Designing a minibinder against a general stress protein

A tryptophan, its broad indole ring carried on a helix, was the most distinctive residue of this binding site on a general stress protein from Myxococcota. The site also included prolines, alanines and several charged side chains, and the binder was a helical protein of 76 residues. All structures and outcomes described here were computed, and none was tested experimentally.

Target sequence: MTDERISENRARFTDILDSFDDAMLVTRDRGGAPRARPMHIAKRTVDGDLWFATSDESGKMSELEQDPRAAVTLQSKDAFVSITGRGQVVRDRSAIEEIWSPAMKAWFPEGKDDPNLTVLRFRAERGEYWDMRGMNKISYVYEAAKAIAKGERIESEREHHGELSL

Starting binder: FNPKKNMKRAAEELAADLTPEDKAEVEKLLAKHLKEVDEIEAEHPDLDADGWQVTIANNMKEIEELVEKLREEAAQ

Co-folded model of the target and the binder:
Amino acid sequence: MTDERISENRARFTDILDSFDDAMLVTRDRGGAPRARPMHIAKRTVDGDLWFATSDESGKMSELEQDPRAAVTLQSKDAFVSITGRGQVVRDRSAIEEIWSPAMKAWFPEGKDDPNLTVLRFRAERGEYWDMRGMNKISYVYEAAKAIAKGERIESEREHHGELSL
Amino acid sequence: FNPKKNMKRAAEELAADLTPEDKAEVEKLLAKHLKEVDEIEAEHPDLDADGWQVTIANNMKEIEELVEKLREEAAQ
């Protein structure tokens, strides 16, 4: 595998992520069962990290503190992304200030210091994507099904499916 | 938690330095979003905080983008 192909997969991954405003965050509950909920993406980095500002009414903060293993999925009509990694609660004030925006007062009326504000960082470790935007659908579906049936190749031979180690 | 009150206050703060004409544009978009919230509350009275966060965040992003556009136009 060449550095050029790794760079192409990372660039495509970033481009796909930029098209999403929301994601499903999957955590594990106290019994180990997976739980998922929608999350608004407050910030994303070139490393594939996702930052969420949320309230902790569903207990996701305690779930991540007990077991940081997590996943993020993103889906539209023409693109799918699956990311495995780890989530953590962010308490660093400078990081919280970096993601804060005035629009967030619609949720957190007391501002950056709102006691209900929880900031989560999801650090991506592995990502897979299926991007079918602008491709011939018949040819595209055939190639994707063949690649999936062969299992977990670490890079795609085609531009519309890739797997990353982050 | 009161999504309509909170959205109104946040939009007013975002638009505080705009001309009255530009504030009226922001208020029009806000009214559309407030009507959407009313419809969601009527059909989903048990919507939890995660569901509200996504809805309101997306609505407020649209308002924020409109305010930024109006500020850029006023600066020309």
């Amino acid at each position: 595998m060449t550095d050029e192909r790794i760079s192409e997969n990372r660039a495509r991954f970033t481009d796909i992520l930029d098209s999403f405003d929301d994601a499903m965050l999957v955590t594990r509950d106290r019994g180990g069962a997976p739980r998922a909920r929608p999350m608004h993406i407050a910030k994303r980095t070139v490393d594939g990290d996702l930052w969420f500002a949320t309230s902790d009414e569903s207990g996701k903060m305690s779930e991540l503190e007990q077991d940081p293993r997590a996943a993020v999925t993103l889906q539209s009509k023409d693109a799918f992304v699956s990311i495995t990694g780890r989530g953590q609660v962010v308490r660093d004030r400078s990081a919280i200030e970096e993601i804060w925006s005035p629009a967030m007062k619609a949720w957190f009326p007391e501002g950056k210091d709102d006691p209900n504000l929880t900031v989560l960082r999801f650090r991506a470790e592995r990502g897979e994507y299926w991007d079918m935007r602008g491709m011939n659908k018949i040819s595209y579906v055939y190639e994707a099904a063949k690649a999936i049936a062969k299992g977990e190749r670490i890079e795609s031979e085609r531009e519309h499916h890739g797997e990353l180690s982050l | 938690f009161n999504p309509k009150k909170n959205m109104k206050r946040a939009a007013e703060e975002l638009a505080a330095d705009l001309t009255p004409e530009d504030k009226a544009e922001v208020e029009k978009l806000l009214a559309k979003h407030l009507k959407e919230v009313d419809e969601i509350e009527a059909e989903h009275p048990d919507l939890d905080a995660d569901g509200w966060q996504v809805t309101i965040a997306n609505n407020m992003k649209e308002i924020e983008e409109l305010v930024e556009k109006l500020r850029e136009e006023a600066a020309q």

At the start, binder helix 1 lay against the target helix bearing P102, K105 and the tryptophan, W107. Binder helix 3 also met W107 and crossed the target's strands at D22 and R37 through H40. Each round made replacements in the best design so far, called the parent. Replacements always refer to the binder.

Round 1 combined Q53H and N59F in helix 3. Q53 had hydrogen bonded to target T54 and the backbone of A53 while resting against T54 and W107, whereas N59 had no lasting contact. The result was a large predicted gain, and this design became the parent. H53 gave up those hydrogen bonds and lay against target S55 and W107, and F59 stayed off the target. A compact ring may suit the surface beside the indole, although the two replacements were not tested separately.

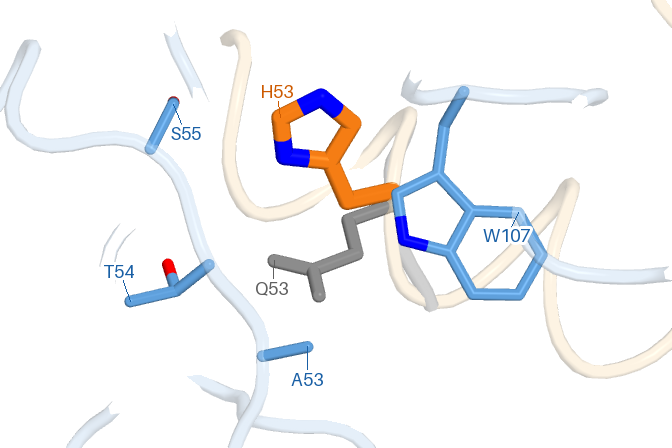
Q53H beside target A53, T54, S55 and W107, with the old side chain in gray, the new one in orange and target residues in blue. Throughout, dashed lines are the polar contacts of just the one model drawn; a bond that most other predictions lack is treated as absent in the text.

Round 2 made N6A, E13R and K61R. In helix 1, N6 had touched target A106 and P109, and E13 had formed a salt bridge with target K105. In helix 3, K61 had paired with target D21. The set was predicted to diminish binding sharply. The binder could no longer be placed reliably, perhaps in part because R13 would set one positive charge against another.

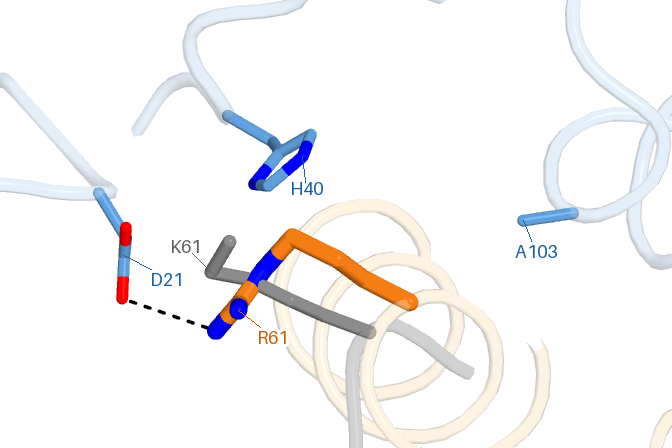
K61R with target D21, H40 and A103.

Round 3 tried E13Y and D50S. E13 had paired with target K105, while D50 in helix 3 had touched target R37, hydrogen bonded to S58 and formed a salt bridge with K60. A large predicted loss followed, with no trustworthy arrangement of the complex. Removing carboxylates that complemented target lysines was a plausible cause.

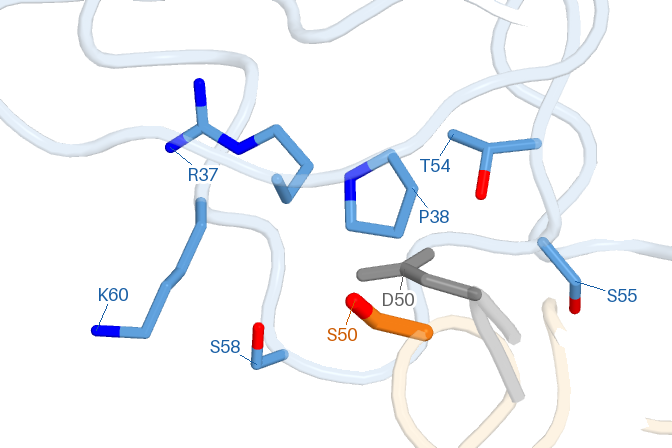
D50S among target residues including R37, S58 and K60.

Round 4 brought together L14Y, A49E and H53W. L14 in helix 1 had rested on target P102 and A103, A49 in helix 3 on target E57, and H53 on target S55 and W107. This gave a predicted loss. W53 reached target A53, T54, W107 and F108 and made a backbone hydrogen bond, but Y14 kept only P102, and E49 lay against target E57 and W107. Like charges and a poorer fit may have outweighed the added contacts.

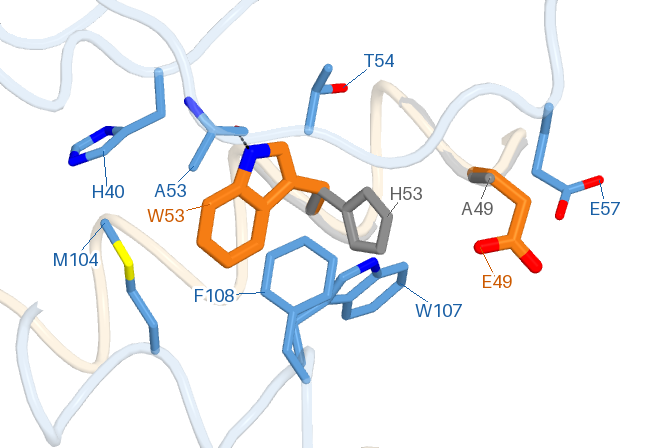
H53W and A49E with target A53, T54, E57, W107 and F108.

In round 5, E13L, L14Q and A49S changed the residues that had met target K105, the P102 and A103 patch, and E57, respectively. The predicted loss was large, and the binder's position became uncertain. Leucine cannot form a salt bridge and glutamine is a polar partner for a nonpolar patch, so helix 1 probably matched its surface less well.

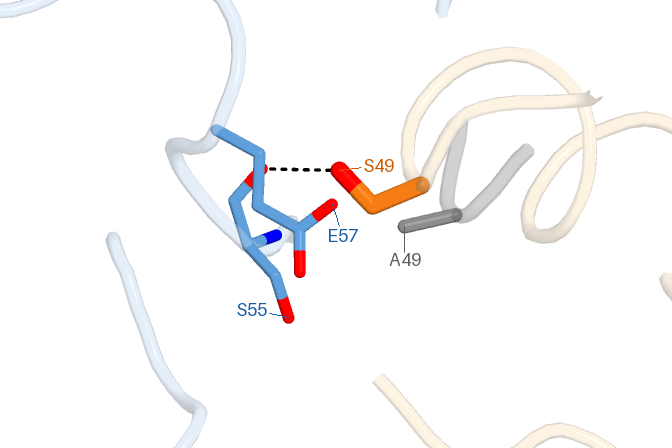
A49S near target S55 and E57.

Round 6 replaced two glutamates through E13F and E64I. E13 had paired with target K105, and E64 in helix 3 had leaned on target A103. Together they were predicted to diminish binding greatly. No dependable binding mode emerged, which suggested that hydrophobic bulk was a poor substitute for charge at one or both positions.

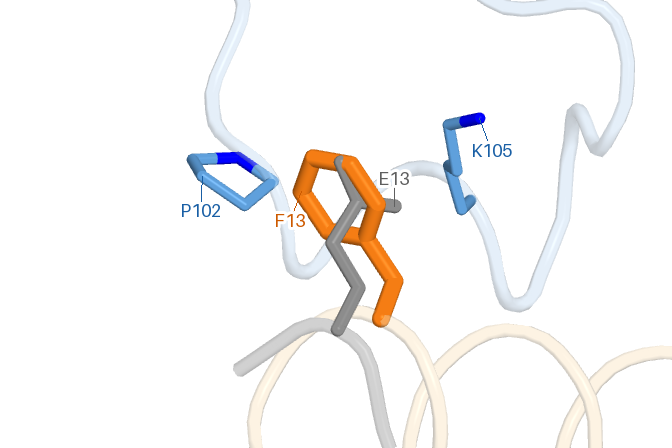
E13F beside target P102 and K105.

Round 7 paired V54A with E64Q. V54 in helix 3 had nestled against target D22, P38 and M39, and E64 against target A103. The outcome was a predicted loss. A54 only grazed D22 and P38, and Q64 only grazed A103. Alanine was probably too short to fill the space that the branched valine had occupied over the strands.

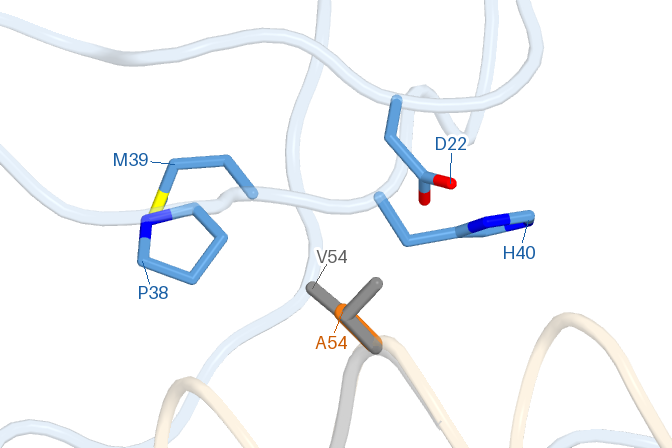
V54A with target D22, P38, M39 and H40.

Round 8 introduced P3K in helix 1 and E62Q in helix 3, where neither old residue had steadily touched the target. The pair was predicted to boost binding and was carried into the new parent. Neither new residue made a steady contact either, though binder W52 now met target W107 and binder A57 left it. The contacts did not clearly explain the gain, and effects on the helix or on overall charge remained possibilities.

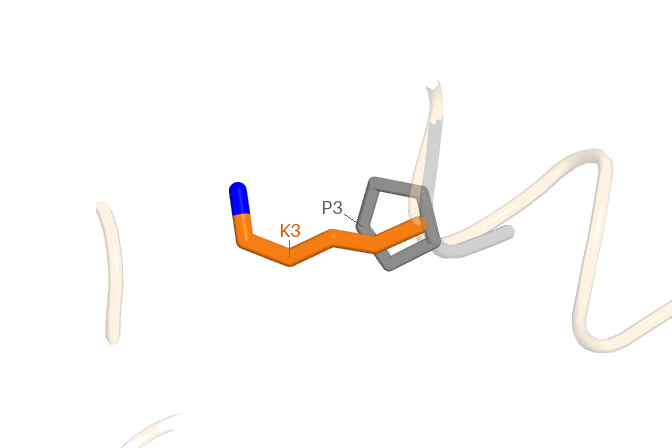
P3K, with no target residue near enough to be drawn.

Round 9 made A57F, K61L and E64D along helix 3. A57 had touched target H40, K61 had paired with target D21, and E64 had by now only brushed target S101 and A103. A predicted loss resulted. F57 extended to target A103 and M104, but L61 touched D21 without a salt bridge, and D64 lost contact. The added nonpolar surface apparently did not make up for the missing charge pair.

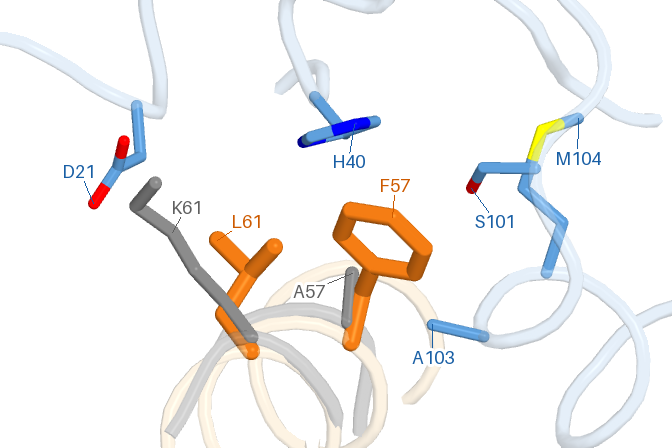
A57F and K61L with target D21, H40, A103 and M104.

Round 10 enlarged two small helix 3 residues with G51W and A57Y. G51 had scarcely reached target P38, and A57 had rested on target H40. These replacements were predicted to diminish binding. W51 met target M24 and P38, while Y57 hydrogen bonded to H40 and reached A103 and M104. However, binder L14 left target A103 and binder V54 left target H40, suggesting that the large rings disturbed the existing fit.

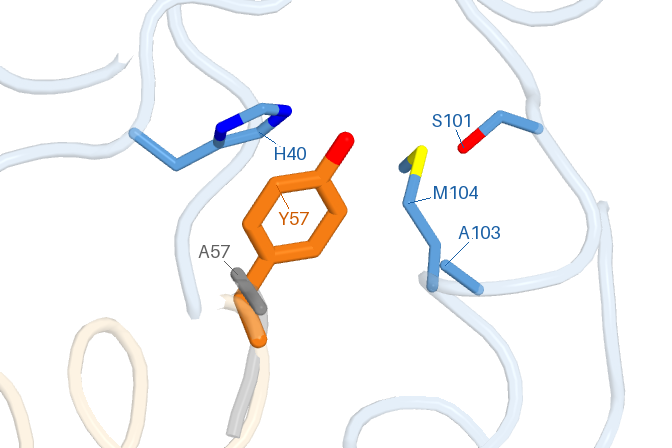
A57Y with target H40, S101, A103 and M104.

Round 11 tested A49V and I56F. A49 had touched target E57, and I56 in helix 3 had touched target A106 and W107. Predicted binding was essentially unchanged, so the parent was kept. V49 still met E57, and F56 retained only W107. Binder A57 and M60 gained contact with that tryptophan while binder F1, E13 and L14 each lost some packing, so the changes may have cancelled out.

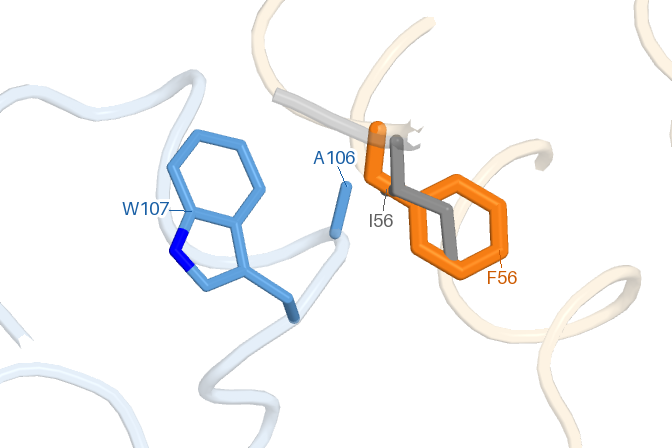
I56F beside target A106 and W107.

Round 12 combined K61R and E64Y. K61 had formed the salt bridge with target D21, and E64 had skimmed target S101 and A103. There was a large predicted loss. R61 kept the bridge and Y64 found no stable partner, so the local contacts explained little. Binder E13, W52 and I56 lost packing elsewhere, hinting at a wider shift.

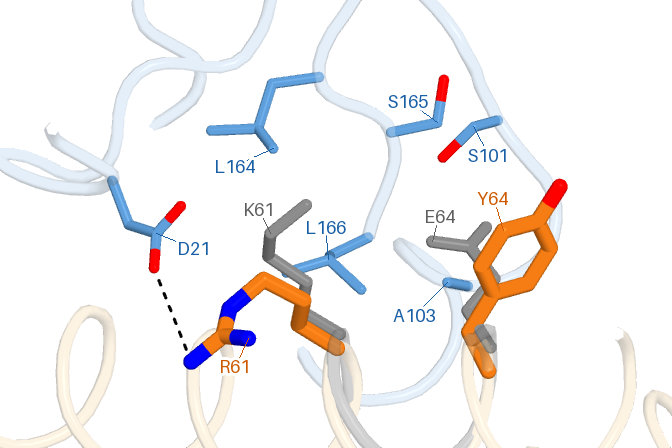
K61R and E64Y with target D21, S101, A103 and L164 through L166.

In round 13 the replacements were N6W, L14F and N58K. N6 had touched target A106 and P109, L14 had covered target P102 and A103, and N58 in helix 3 had hydrogen bonded to target D22. They were predicted to diminish binding severely, leaving no reliable picture of the interface. The large rings may have crowded helix 1, or the long lysine may have fitted poorly despite the nearby negative charge.

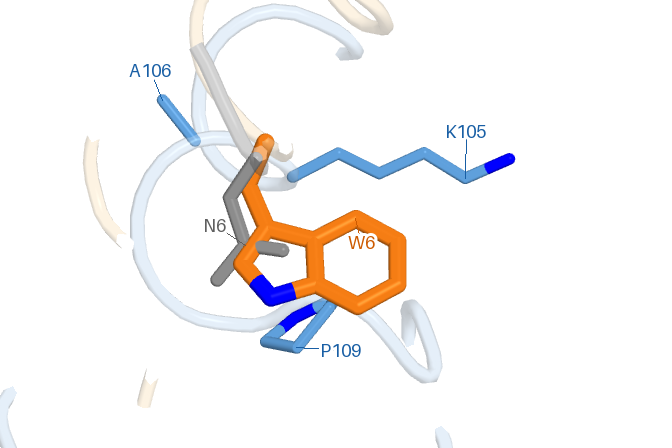
N6W near target K105, A106 and P109.

Round 14 made F1N and K61N. F1, in the binder's opening loop, had lain against target W107, and K61 had paired with target D21. This produced a predicted loss. N1 made no lasting contact, and N61 only brushed target D21 and H40. Asparagine presumably could replace neither the aromatic surface nor the long, charged side chain.

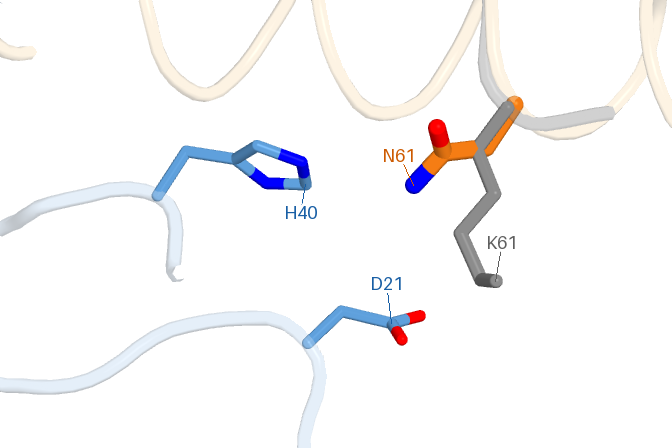
K61N with target D21 and H40.

Round 15 tried N6H, E27Q and A57S. N6 had touched target A106 and P109, A57 had touched target H40, and E27 in helix 2 had no steady partner. A predicted gain made this design the parent. H6 and S57 kept the same neighbors, and Q27 remained off the interface, so the contacts left the gain unexplained. One possibility was that the histidine ring sat better against the proline.

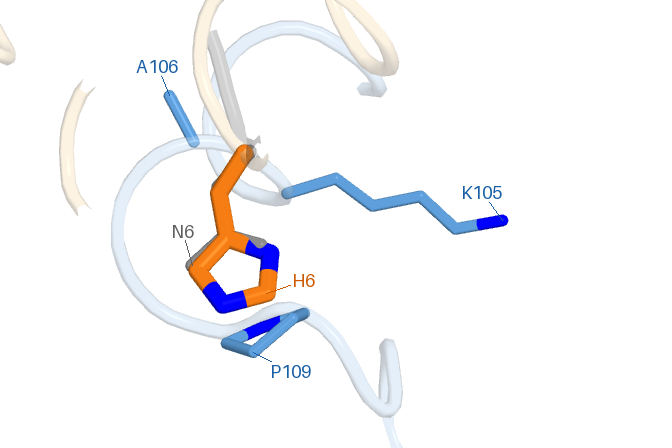
N6H near target K105, A106 and P109.

Round 16 paired A10Q with H53I. A10 in helix 1 had sat against target K105 and A106, and H53 in this parent against target W107 and F108. The predicted loss was large. Q10 hydrogen bonded to the backbone of target P102, and I53 met target T54, S55 and W107, but binder E13 lost its salt bridge. The longer glutamine may have displaced helix 1, and isoleucine offered no flat ring to the target's aromatics.

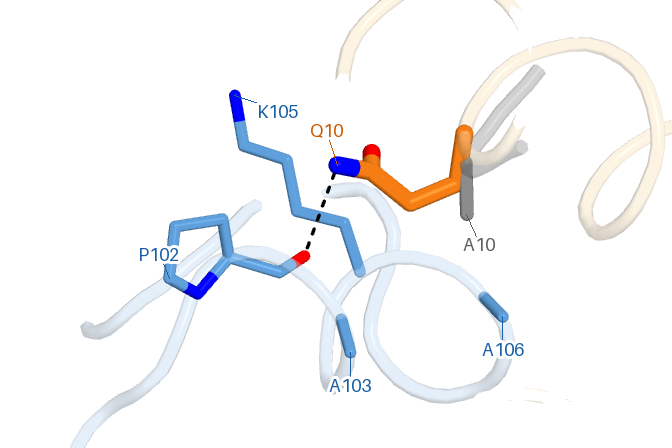
A10Q with target P102, A103, K105 and A106.

Round 17 introduced L14K and A49S. L14 had covered target P102 and A103, and A49 had touched target E57. The pair was predicted to diminish binding strongly. S49 added a hydrogen bond to E57, but K14 had no stable contact, making the uncovered nonpolar patch the likelier cause.

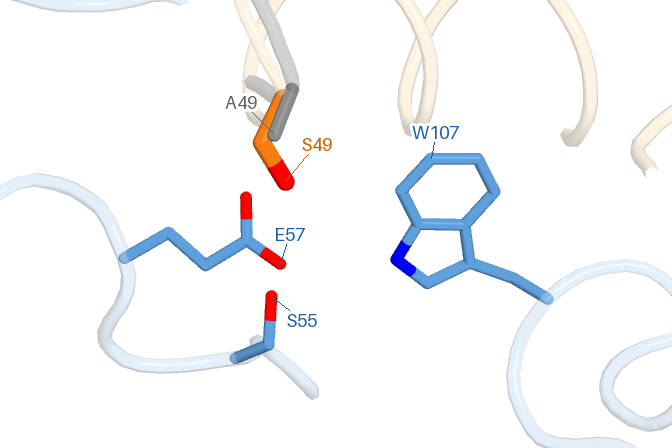
A49S with target S55, E57 and W107.

Round 18 made H53F and S57L. H53 had rested on target W107 and F108, and S57 on target H40. The result was a predicted loss. F53 added target A53, and L57 added target A103 and M104, yet binder L14, I56 and K61 each lost some packing. Extra bulk again seemed to come at the expense of the fit elsewhere.

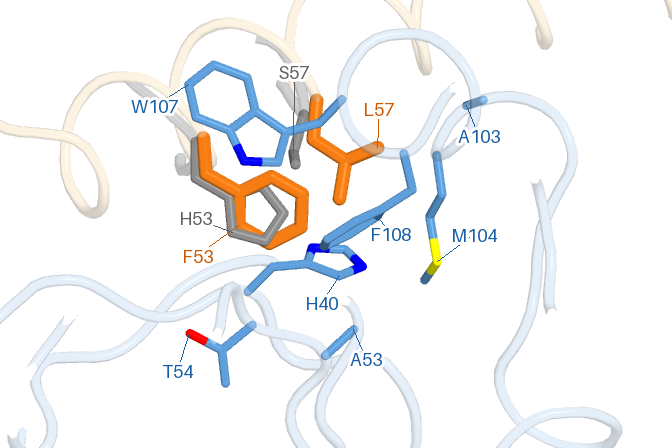
H53F and S57L with target H40, A53, A103, M104, W107 and F108.

The best design overall came from round 15. It carried P3K, N6H, E27Q, Q53H, A57S, N59F and E62Q, with a confidently modelled interface and a large predicted gain over the start.

Final binder: FNKKKHMKRAAEELAADLTPEDKAEVQKLLAKHLKEVDEIEAEHPDLDADGWHVTISNFMKQIEELVEKLREEAAQ

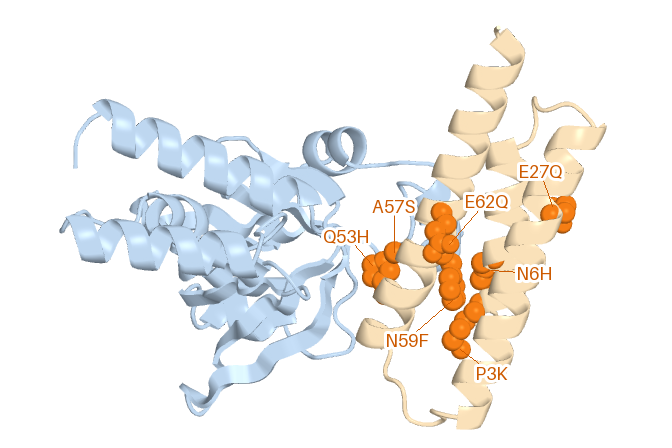
The whole final complex, with the target in pale blue, the binder in pale orange and side chains that differ from the start as orange spheres.

The predictions favored a binder that surrounded target W107 with F1, W52, H53 and I56. At binder position 53 they favored histidine, since designs with tryptophan, phenylalanine or isoleucine all fell behind. They also favored aliphatic side chains of moderate size, with L14 on target P102 and A103 and V54 over the strands. Binder H6 suited target A106 and P109, and N58 supplied hydrogen bonds to target D22 and H40. Complementary charges completed the interface: binder E13 with target K105, binder D50 with target K60, and binder K61 with target D21.

Because every round changed several residues, these preferences remained inferences. Taken together, the predictions favored keeping binder positions 10 and 57 small, and avoiding the removal of salt bridges, a polar residue at 14 or a shorter one at 54. They also weighed against bulky replacements that added contacts of their own while loosening those already in place.